Side-chain chemistry at an antibody interface with a CoA-binding domain

A protein surface that mixes acidic, basic and hydrophobic side chains with exposed backbone poses a difficult problem: a binder must cover the greasy parts while finding partners for the polar groups it buries. An antibody Fv faced such a site on a CoA-binding domain-containing protein from Actinomycetota. All structures were computer models, and all effects on binding were predicted from them rather than measured.

Target: MATTDEVVEQILNTYDTITVVGASANPSKAAHDVPAFMQERGWRIIPVNPHSDEIVGEKVHRTLADVPEQVGLVDVFRPSADTPEIARQAVAAGATALWLQLGIASDEARAIAEEAGLLYVEDRCLIIEQRRTGIVVTGR

Starting Fv: VH: EVQLVQSGAEVKKPGSSVKVSCKASGYTFTDYNIHWVRQAPGQGLEWIGEIATYNGRTKYNQKFKDRATLTVDKSTSTAYMELSSLRSEDTAVYYCAREYYNYYTFALDVWGQGTLVTVSS VL: DIQMTQSPSSVSASVGDRVTITCKASQSVYSWLAWYQQKPGKSPKLLIYKGNNLGSGVPSRFSDSGSGTDFTLTISSLQPEDFATYFCQQLRHTPITFGGGTKVEIK

Predicted starting complex, target first:
Amino acid sequence: MATTDEVVEQILNTYDTITVVGASANPSKAAHDVPAFMQERGWRIIPVNPHSDEIVGEKVHRTLADVPEQVGLVDVFRPSADTPEIARQAVAAGATALWLQLGIASDEARAIAEEAGLLYVEDRCLIIEQRRTGIVVTGR
Amino acid sequence: EVQLVQSGAEVKKPGSSVKVSCKASGYTFTDYNIHWVRQAPGQGLEWIGEIATYNGRTKYNQKFKDRATLTVDKSTSTAYMELSSLRSEDTAVYYCAREYYNYYTFALDVWGQGTLVTVSS
Amino acid sequence: DIQMTQSPSSVSASVGDRVTITCKASQSVYSWLAWYQQKPGKSPKLLIYKGNNLGSGVPSRFSDSGSGTDFTLTISSLQPEDFATYFCQQLRHTPITFGGGTKVEIK
Repeated sequence: MATTDEVVEQILNTYDTITVVGASANPSKAAHDVPAFMQERGWRIIPVNPHSDEIVGEKVHRTLADVPEQVGLVDVFRPSADTPEIARQAVAAGATALWLQLGIASDEARAIAEEAGLLYVEDRCLIIEQRRTGIVVTGR
Repeated sequence: EVQLVQSGAEVKKPGSSVKVSCKASGYTFTDYNIHWVRQAPGQGLEWIGEIATYNGRTKYNQKFKDRATLTVDKSTSTAYMELSSLRSEDTAVYYCAREYYNYYTFALDVWGQGTLVTVSS
Repeated sequence: DIQMTQSPSSVSASVGDRVTITCKASQSVYSWLAWYQQKPGKSPKLLIYKGNNLGSGVPSRFSDSGSGTDFTLTISSLQPEDFATYFCQQLRHTPITFGGGTKVEIK
């Protein structure tokens, strides 16, 4: 069984695009700054949010189902209670990895994601892990 | 208590190399990156580079890329900075500093006491 | 490279005064900026990072404001122990860069 650190490294080495559920246009929020940080380092950001038109210079989609391209890594900034449904939506969208940000964890979301074969991380910050590992975006 | 303790002052001749050590204690060494910063007498702060203590990956200021080498020894919780081909303008206090992460940002929260390197003939 | 420009380069003030130091980035650093205090002969000490997060043991008379390119450090009531040089630092881009420093002198 892969450790959390091994899954983190696999995700950072595999994906060049991050679909962000619960992305925010508000620069005081982690849901803005984490995507902005990763974008600065070469990851492409696909924001998903029910209200905003543009986040970090990218067009915002209303739902995961509205994303017009293959969804790989889904990054989540929503309360833990919402995450089982988001995991189901990620599976339905054909995602291959699900990442719940720092402070967000759900045994049910983990079960849904892992049963469907997704790489799964919870309660970790993409910035912290990228800084700790130094992993650069693939093919860049 | 988190500490970074550096090796002592050194006097070097031009053209030689120096290796400064930075021993960490009071925290899990591999969880936080180490930065190296220097300060020439009466001058500001200049970033040399950083090392990911987890796996040894480095990033250098291009000014120093060909002369600086950053390494870590996980077994002793020690970071090292080696600067080669020394010149008189390399005379400075050299600092190591820990990169602290929180959820939103990072800063250099703990600094070593500094190591004076003097380059003179 | 992101250049960090501090002003003023020095200030002379009395105990109890409000002191304001500014830092301007050549391009946006969002909120990824930290302030350091350095006393003569000592290493820098973290004062404030992103959004008024005070470093360990830093008194509440220190605060910061700003985002993007323009940032301000404020000492609300200057104390004798605040004699030091203050530096801003950005962490958005490598090379990581510092402002040129502001020397605060007590009258």

Numbering runs sequentially along each chain and follows no antibody scheme. Antibody residues are labelled heavy or light, and all others belong to the target.

1. Heavy Y103D replaced a CDR-H3 tyrosine that lay against A30, L102 and C125. The mutation was predicted to boost binding and entered the running best. The aspartate only grazed L102 and I128, but neighbouring heavy Y104 gained contact with F77 and L102 and a hydrogen bond to the L102 backbone. Removing one ring may have let the next settle more favourably.

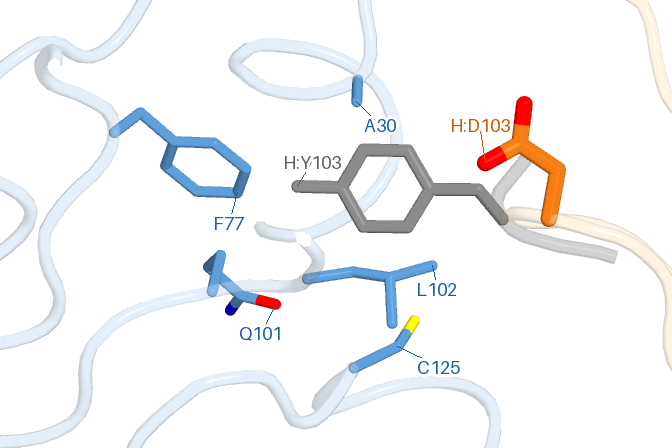
Heavy Y103D, with the old side chain in gray, the new one in orange, and target A30, F77, Q101, L102 and C125 in blue. Dashes in these pictures mark polar contacts in a single prediction; the description keeps to bonds found in a majority of the models.

2. Heavy A52E + heavy E99Q changed a CDR-H2 alanine that skimmed R132 and T133, and a CDR-H3 glutamate that formed a salt bridge with R131. Predicted affinity was far lower than for the running best. The complex could not be modelled reliably. Neutralising a partner of R131 or crowding a charge into the alanine's space could each have been responsible.

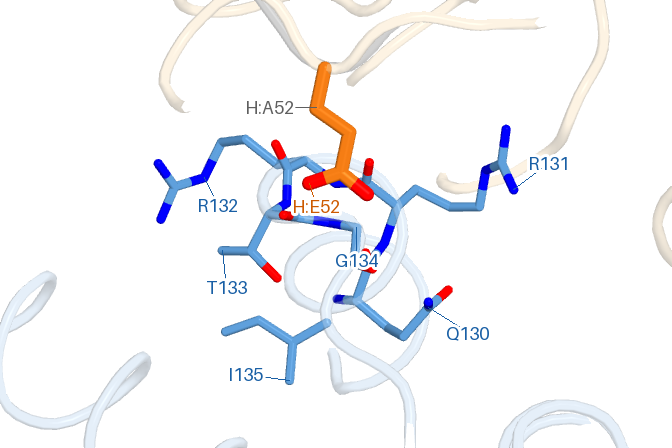
Heavy A52E, superimposed on the earlier design's pose, beside target residues Q130 to I135.

3. Light K50R exchanged the CDR-L2 lysine paired with D33 for another basic residue. The swap was predicted to be tolerated, without a clear gain, so the lysine stayed. Arginine held no steady contact, while heavy Y104 picked up Q101. The salt bridge may have contributed little, or its loss may have been offset.

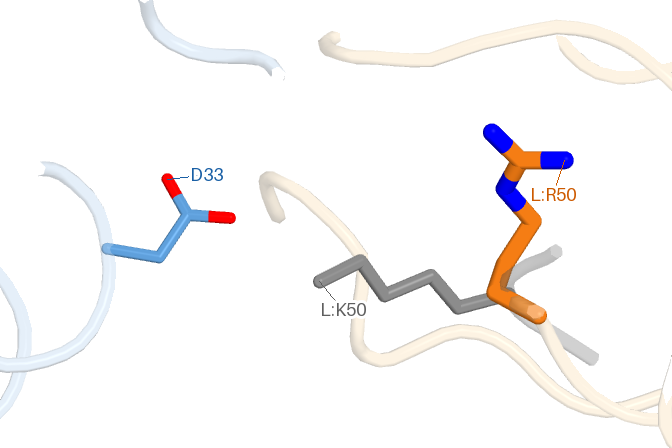
Light K50R with target D33.

4. Heavy Y101G + light W32V removed a CDR-H3 ring resting on I128 and R131 and a CDR-L1 ring resting on D33 and F37. Together they were predicted to diminish binding sharply and were dropped. Neither replacement kept a stable contact. Other residues found new partners, but heavy R57 and heavy Y104 lost hydrogen bonds to the target backbone. Lost aromatic surface and a more flexible loop were plausible causes, though the mutations' effects could not be separated.

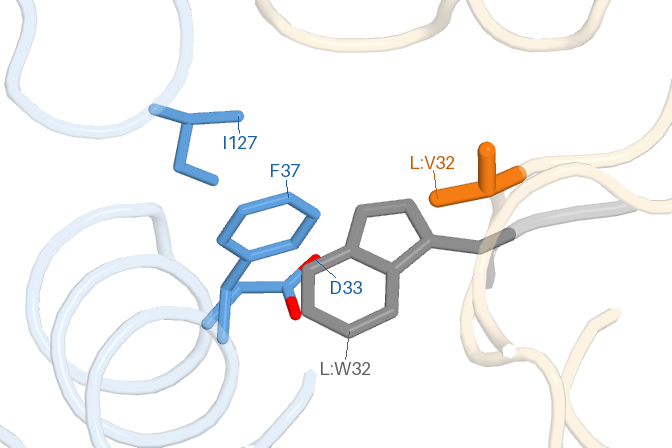
Light W32V with target D33, F37 and I127.

5. Heavy F106Y added a hydroxyl to a CDR-H3 ring nestled among F37, I127 and R131. This was predicted to be severely damaging, and phenylalanine was retained. The tyrosine touched only R131, and heavy Y104 lost F77. The hydrophobic patch formed by F37 and I127 probably accommodated a polar group poorly.

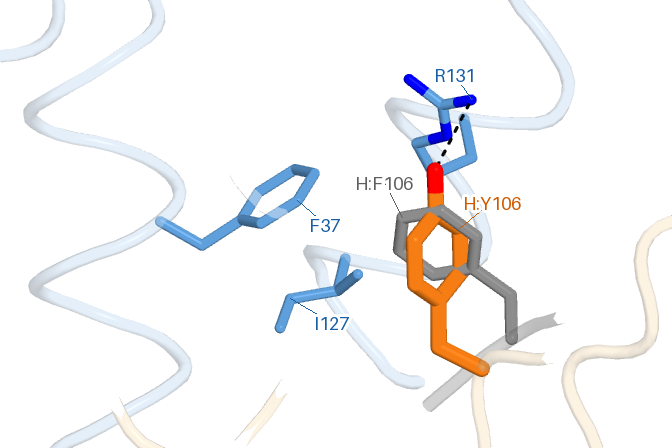
Heavy F106Y with target F37, I127 and R131.

6. Light H93G removed a CDR-L3 side chain that leaned on E40 and hydrogen-bonded to it. Predicted affinity was about the same, and the running best stood. Glycine made no lasting contact, suggesting that the histidine's bond was worth little. Polar contacts often barely repay the cost of displacing water.

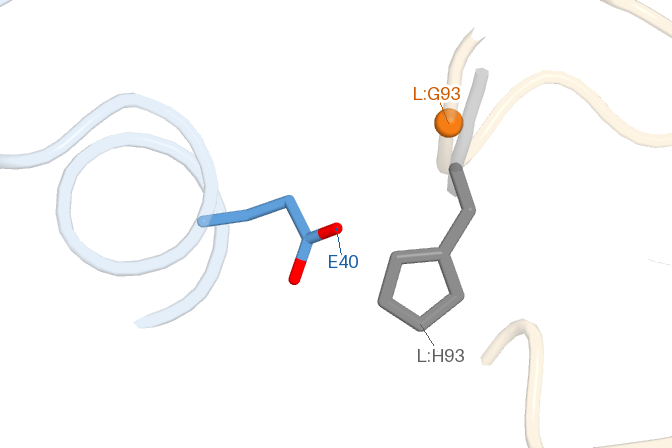
Light H93G with target E40.

7. Heavy R57N shortened a CDR-H2 residue that hydrogen-bonded to the T133 backbone and lay against G134. Predicted affinity was higher, and the mutation was carried forward. Asparagine preserved those interactions, and heavy A52 now met T133. Heavy Y104 left F77 and L102 to contact and hydrogen-bond with D33. A compact, neutral amide may have served this loop while allowing a closer overall fit.

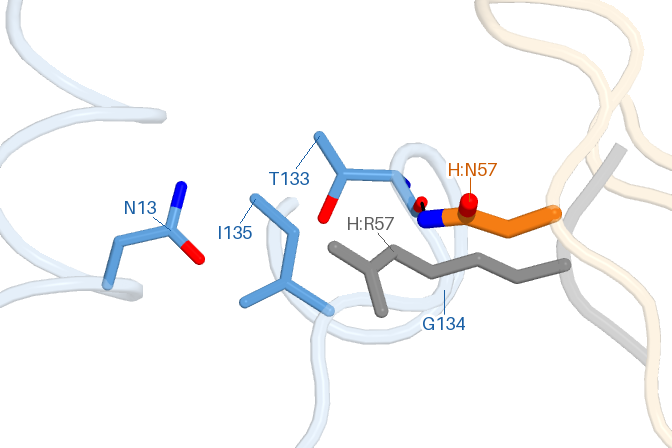
Heavy R57N with target N13, T133, G134 and I135.

8. Heavy Y101F took the hydroxyl off the ring lying against I128, R131 and R132. Compared with the new running best, it was predicted to diminish binding greatly, so tyrosine stayed. Phenylalanine touched the same residues. Elsewhere, heavy A52, heavy Y54 and heavy E99 lost some packing, while heavy Y104 and light W32 gained some. These shifts did not readily explain so large a penalty.

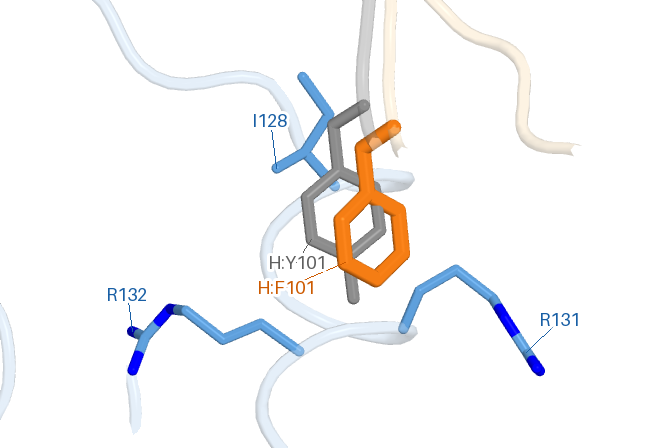
Heavy Y101F with target I128, R131 and R132.

9. Heavy E99I + light R92Y replaced the glutamate paired with R131 and a CDR-L3 arginine that formed a salt bridge with E40 and bonded to R41 through its own backbone. The pair was predicted to be damaging and was not kept. Isoleucine still touched R131 but could not balance its charge. The tyrosine kept the R41 bond, covered A36, F37 and E40, and hydrogen-bonded to the A36 backbone. Losing the bridge to R131 may have outweighed that packing, although neither mutation was tested alone.

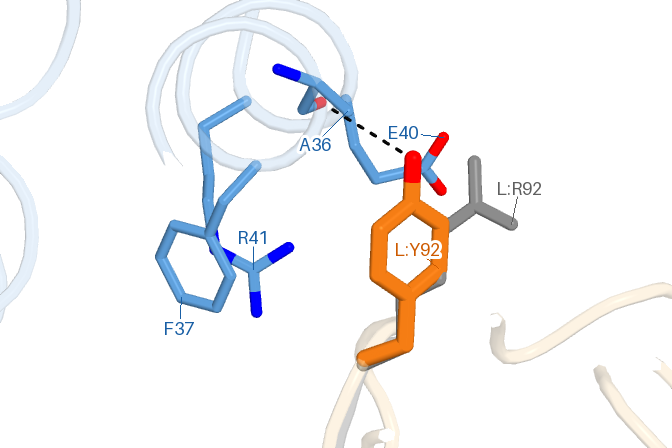
Light R92Y with target A36, F37, E40 and R41.

10. Heavy Y54T + heavy Y101R altered a CDR-H2 tyrosine that contacted D5, E9 and T133, with a hydrogen bond to E9, and the tyrosine against I128, R131 and R132. Predicted affinity was lower, leaving the running best unchanged. Arginine kept its predecessor's partners, but threonine merely brushed R132 and T133, and heavy Y104 lost D33. Threonine's short reach offered one explanation, without excluding a cost from the arginine.

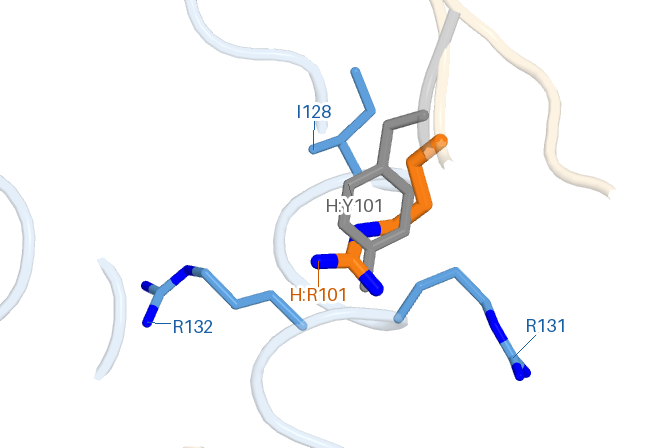
Heavy Y101R with target I128, R131 and R132.

11. Heavy N33E + heavy N57Q lengthened asparagines that hydrogen-bonded to the target backbone, the first from CDR-H1 to R131 and the second to T133. The combination was predicted to be highly damaging and was set aside. No trustworthy pose emerged. Backbone bonds demand precise geometry, so the extra length may have disrupted them, and the added charge may also have hurt.

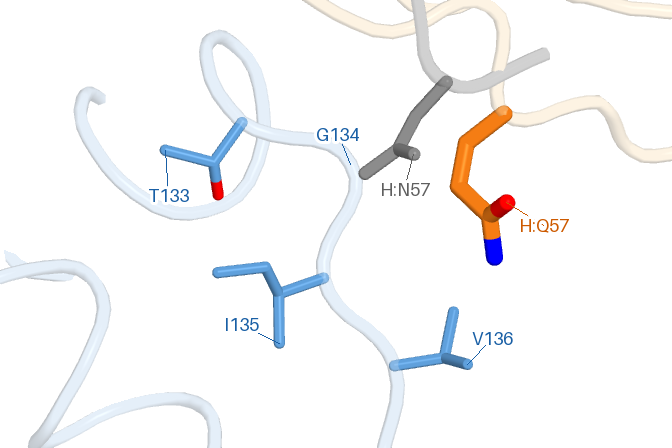
Heavy N57Q with target T133, G134, I135 and V136.

12. Light R92T put a small polar residue in place of the arginine paired with E40. It was predicted to diminish binding and was not adopted. The backbone bond to R41 survived, but the salt bridge disappeared, as did the hydrogen bond from heavy Y104 to D33. Threonine was probably too short to offer packing in exchange for the lost charge pair.

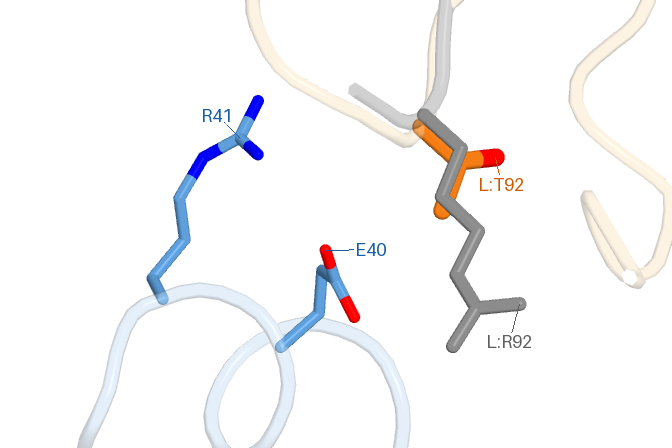
Light R92T with target E40 and R41.

13. Heavy Y104N replaced the CDR-H3 tyrosine that spanned A30, D33 and V34 and hydrogen-bonded to D33. Predicted affinity fell far below that of the running best. Asparagine made only glancing contact with A30, D33 and I127, and heavy F106 lost I127. The large ring appeared both to cover this helical surface and to support nearby packing.

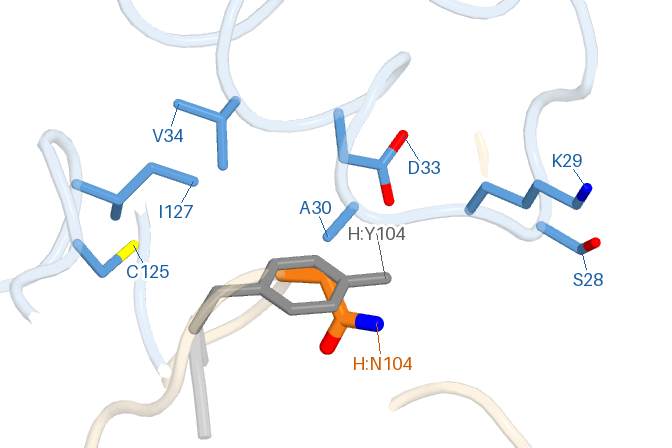
Heavy Y104N with target residues including A30, D33, V34 and I127.

14. Heavy F106K substituted a flexible, charged side chain for the ring among F37, I127 and R131. The change was predicted to be very damaging and was discarded. Modelling gave no dependable complex to inspect. As with tyrosine here, polarity probably suited the patch badly, and lysine may also have repelled R131.

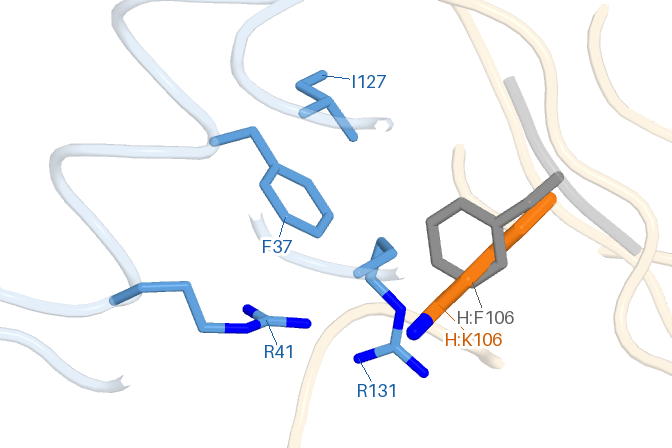
Heavy F106K, superimposed on the earlier design's pose, with target F37, R41, I127 and R131.

15. Light Y30L + light R92F changed a CDR-L1 tyrosine that scarcely reached A36 and the arginine paired with E40. The pair was predicted to be advantageous and joined the running best. Leucine only skirted H32, D33 and A36, whereas phenylalanine lay across A36, F37 and E40 and kept the backbone bond to R41. Aromatic packing may have more than replaced the salt bridge, though a contribution from the leucine could not be excluded.

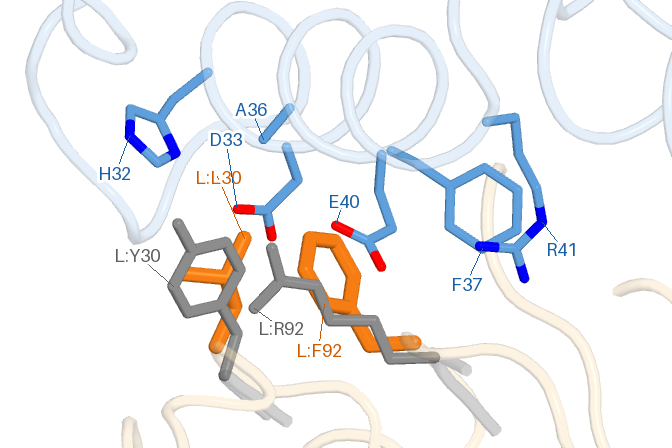
Light Y30L + light R92F with target H32, D33, A36, F37, E40 and R41.

The best design overall carried heavy R57N + heavy Y103D + light Y30L + light R92F. Its interface was modelled with confidence, and its predicted affinity was far higher than that of the starting Fv.

Final Fv: VH: EVQLVQSGAEVKKPGSSVKVSCKASGYTFTDYNIHWVRQAPGQGLEWIGEIATYNGNTKYNQKFKDRATLTVDKSTSTAYMELSSLRSEDTAVYYCAREYYNDYTFALDVWGQGTLVTVSS VL: DIQMTQSPSSVSASVGDRVTITCKASQSVLSWLAWYQQKPGKSPKLLIYKGNNLGSGVPSRFSDSGSGTDFTLTISSLQPEDFATYFCQQLFHTPITFGGGTKVEIK

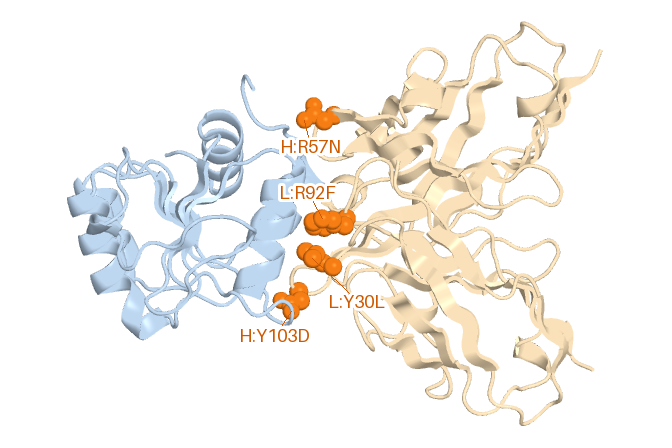
The final complex, with the target in pale blue, the antibody in pale orange and the mutated side chains as orange spheres.

For this target, the predictions favoured a binder that surrounded R131, with acids at heavy 50 and heavy 99 for its charge, phenylalanine at heavy 106 and tyrosine at heavy 101. Short amides at heavy 33, heavy 55 and heavy 57 met the backbone of R131 and T133, beside a small alanine at heavy 52. Tyrosine at heavy 104 covered A30, D33 and V34, with aspartate preferred to tyrosine at heavy 103, while heavy Y54 reached E9. Support for heavy 50 and heavy 55 came from modelled contacts alone, and for heavy 33, 52, 54 and 99 from contacts and paired mutations.

On the light chain, the favoured design kept light W32 against F37 and combined an aromatic residue at light 92 with leucine at light 30. Light 50 and light 93 each tolerated the substitution tried. The predictions argued against polar groups at heavy 106, removing the hydroxyl at heavy 101, small side chains at heavy 104 or light 92, and combinations that neutralised heavy E99 or lengthened the backbone-binding asparagines.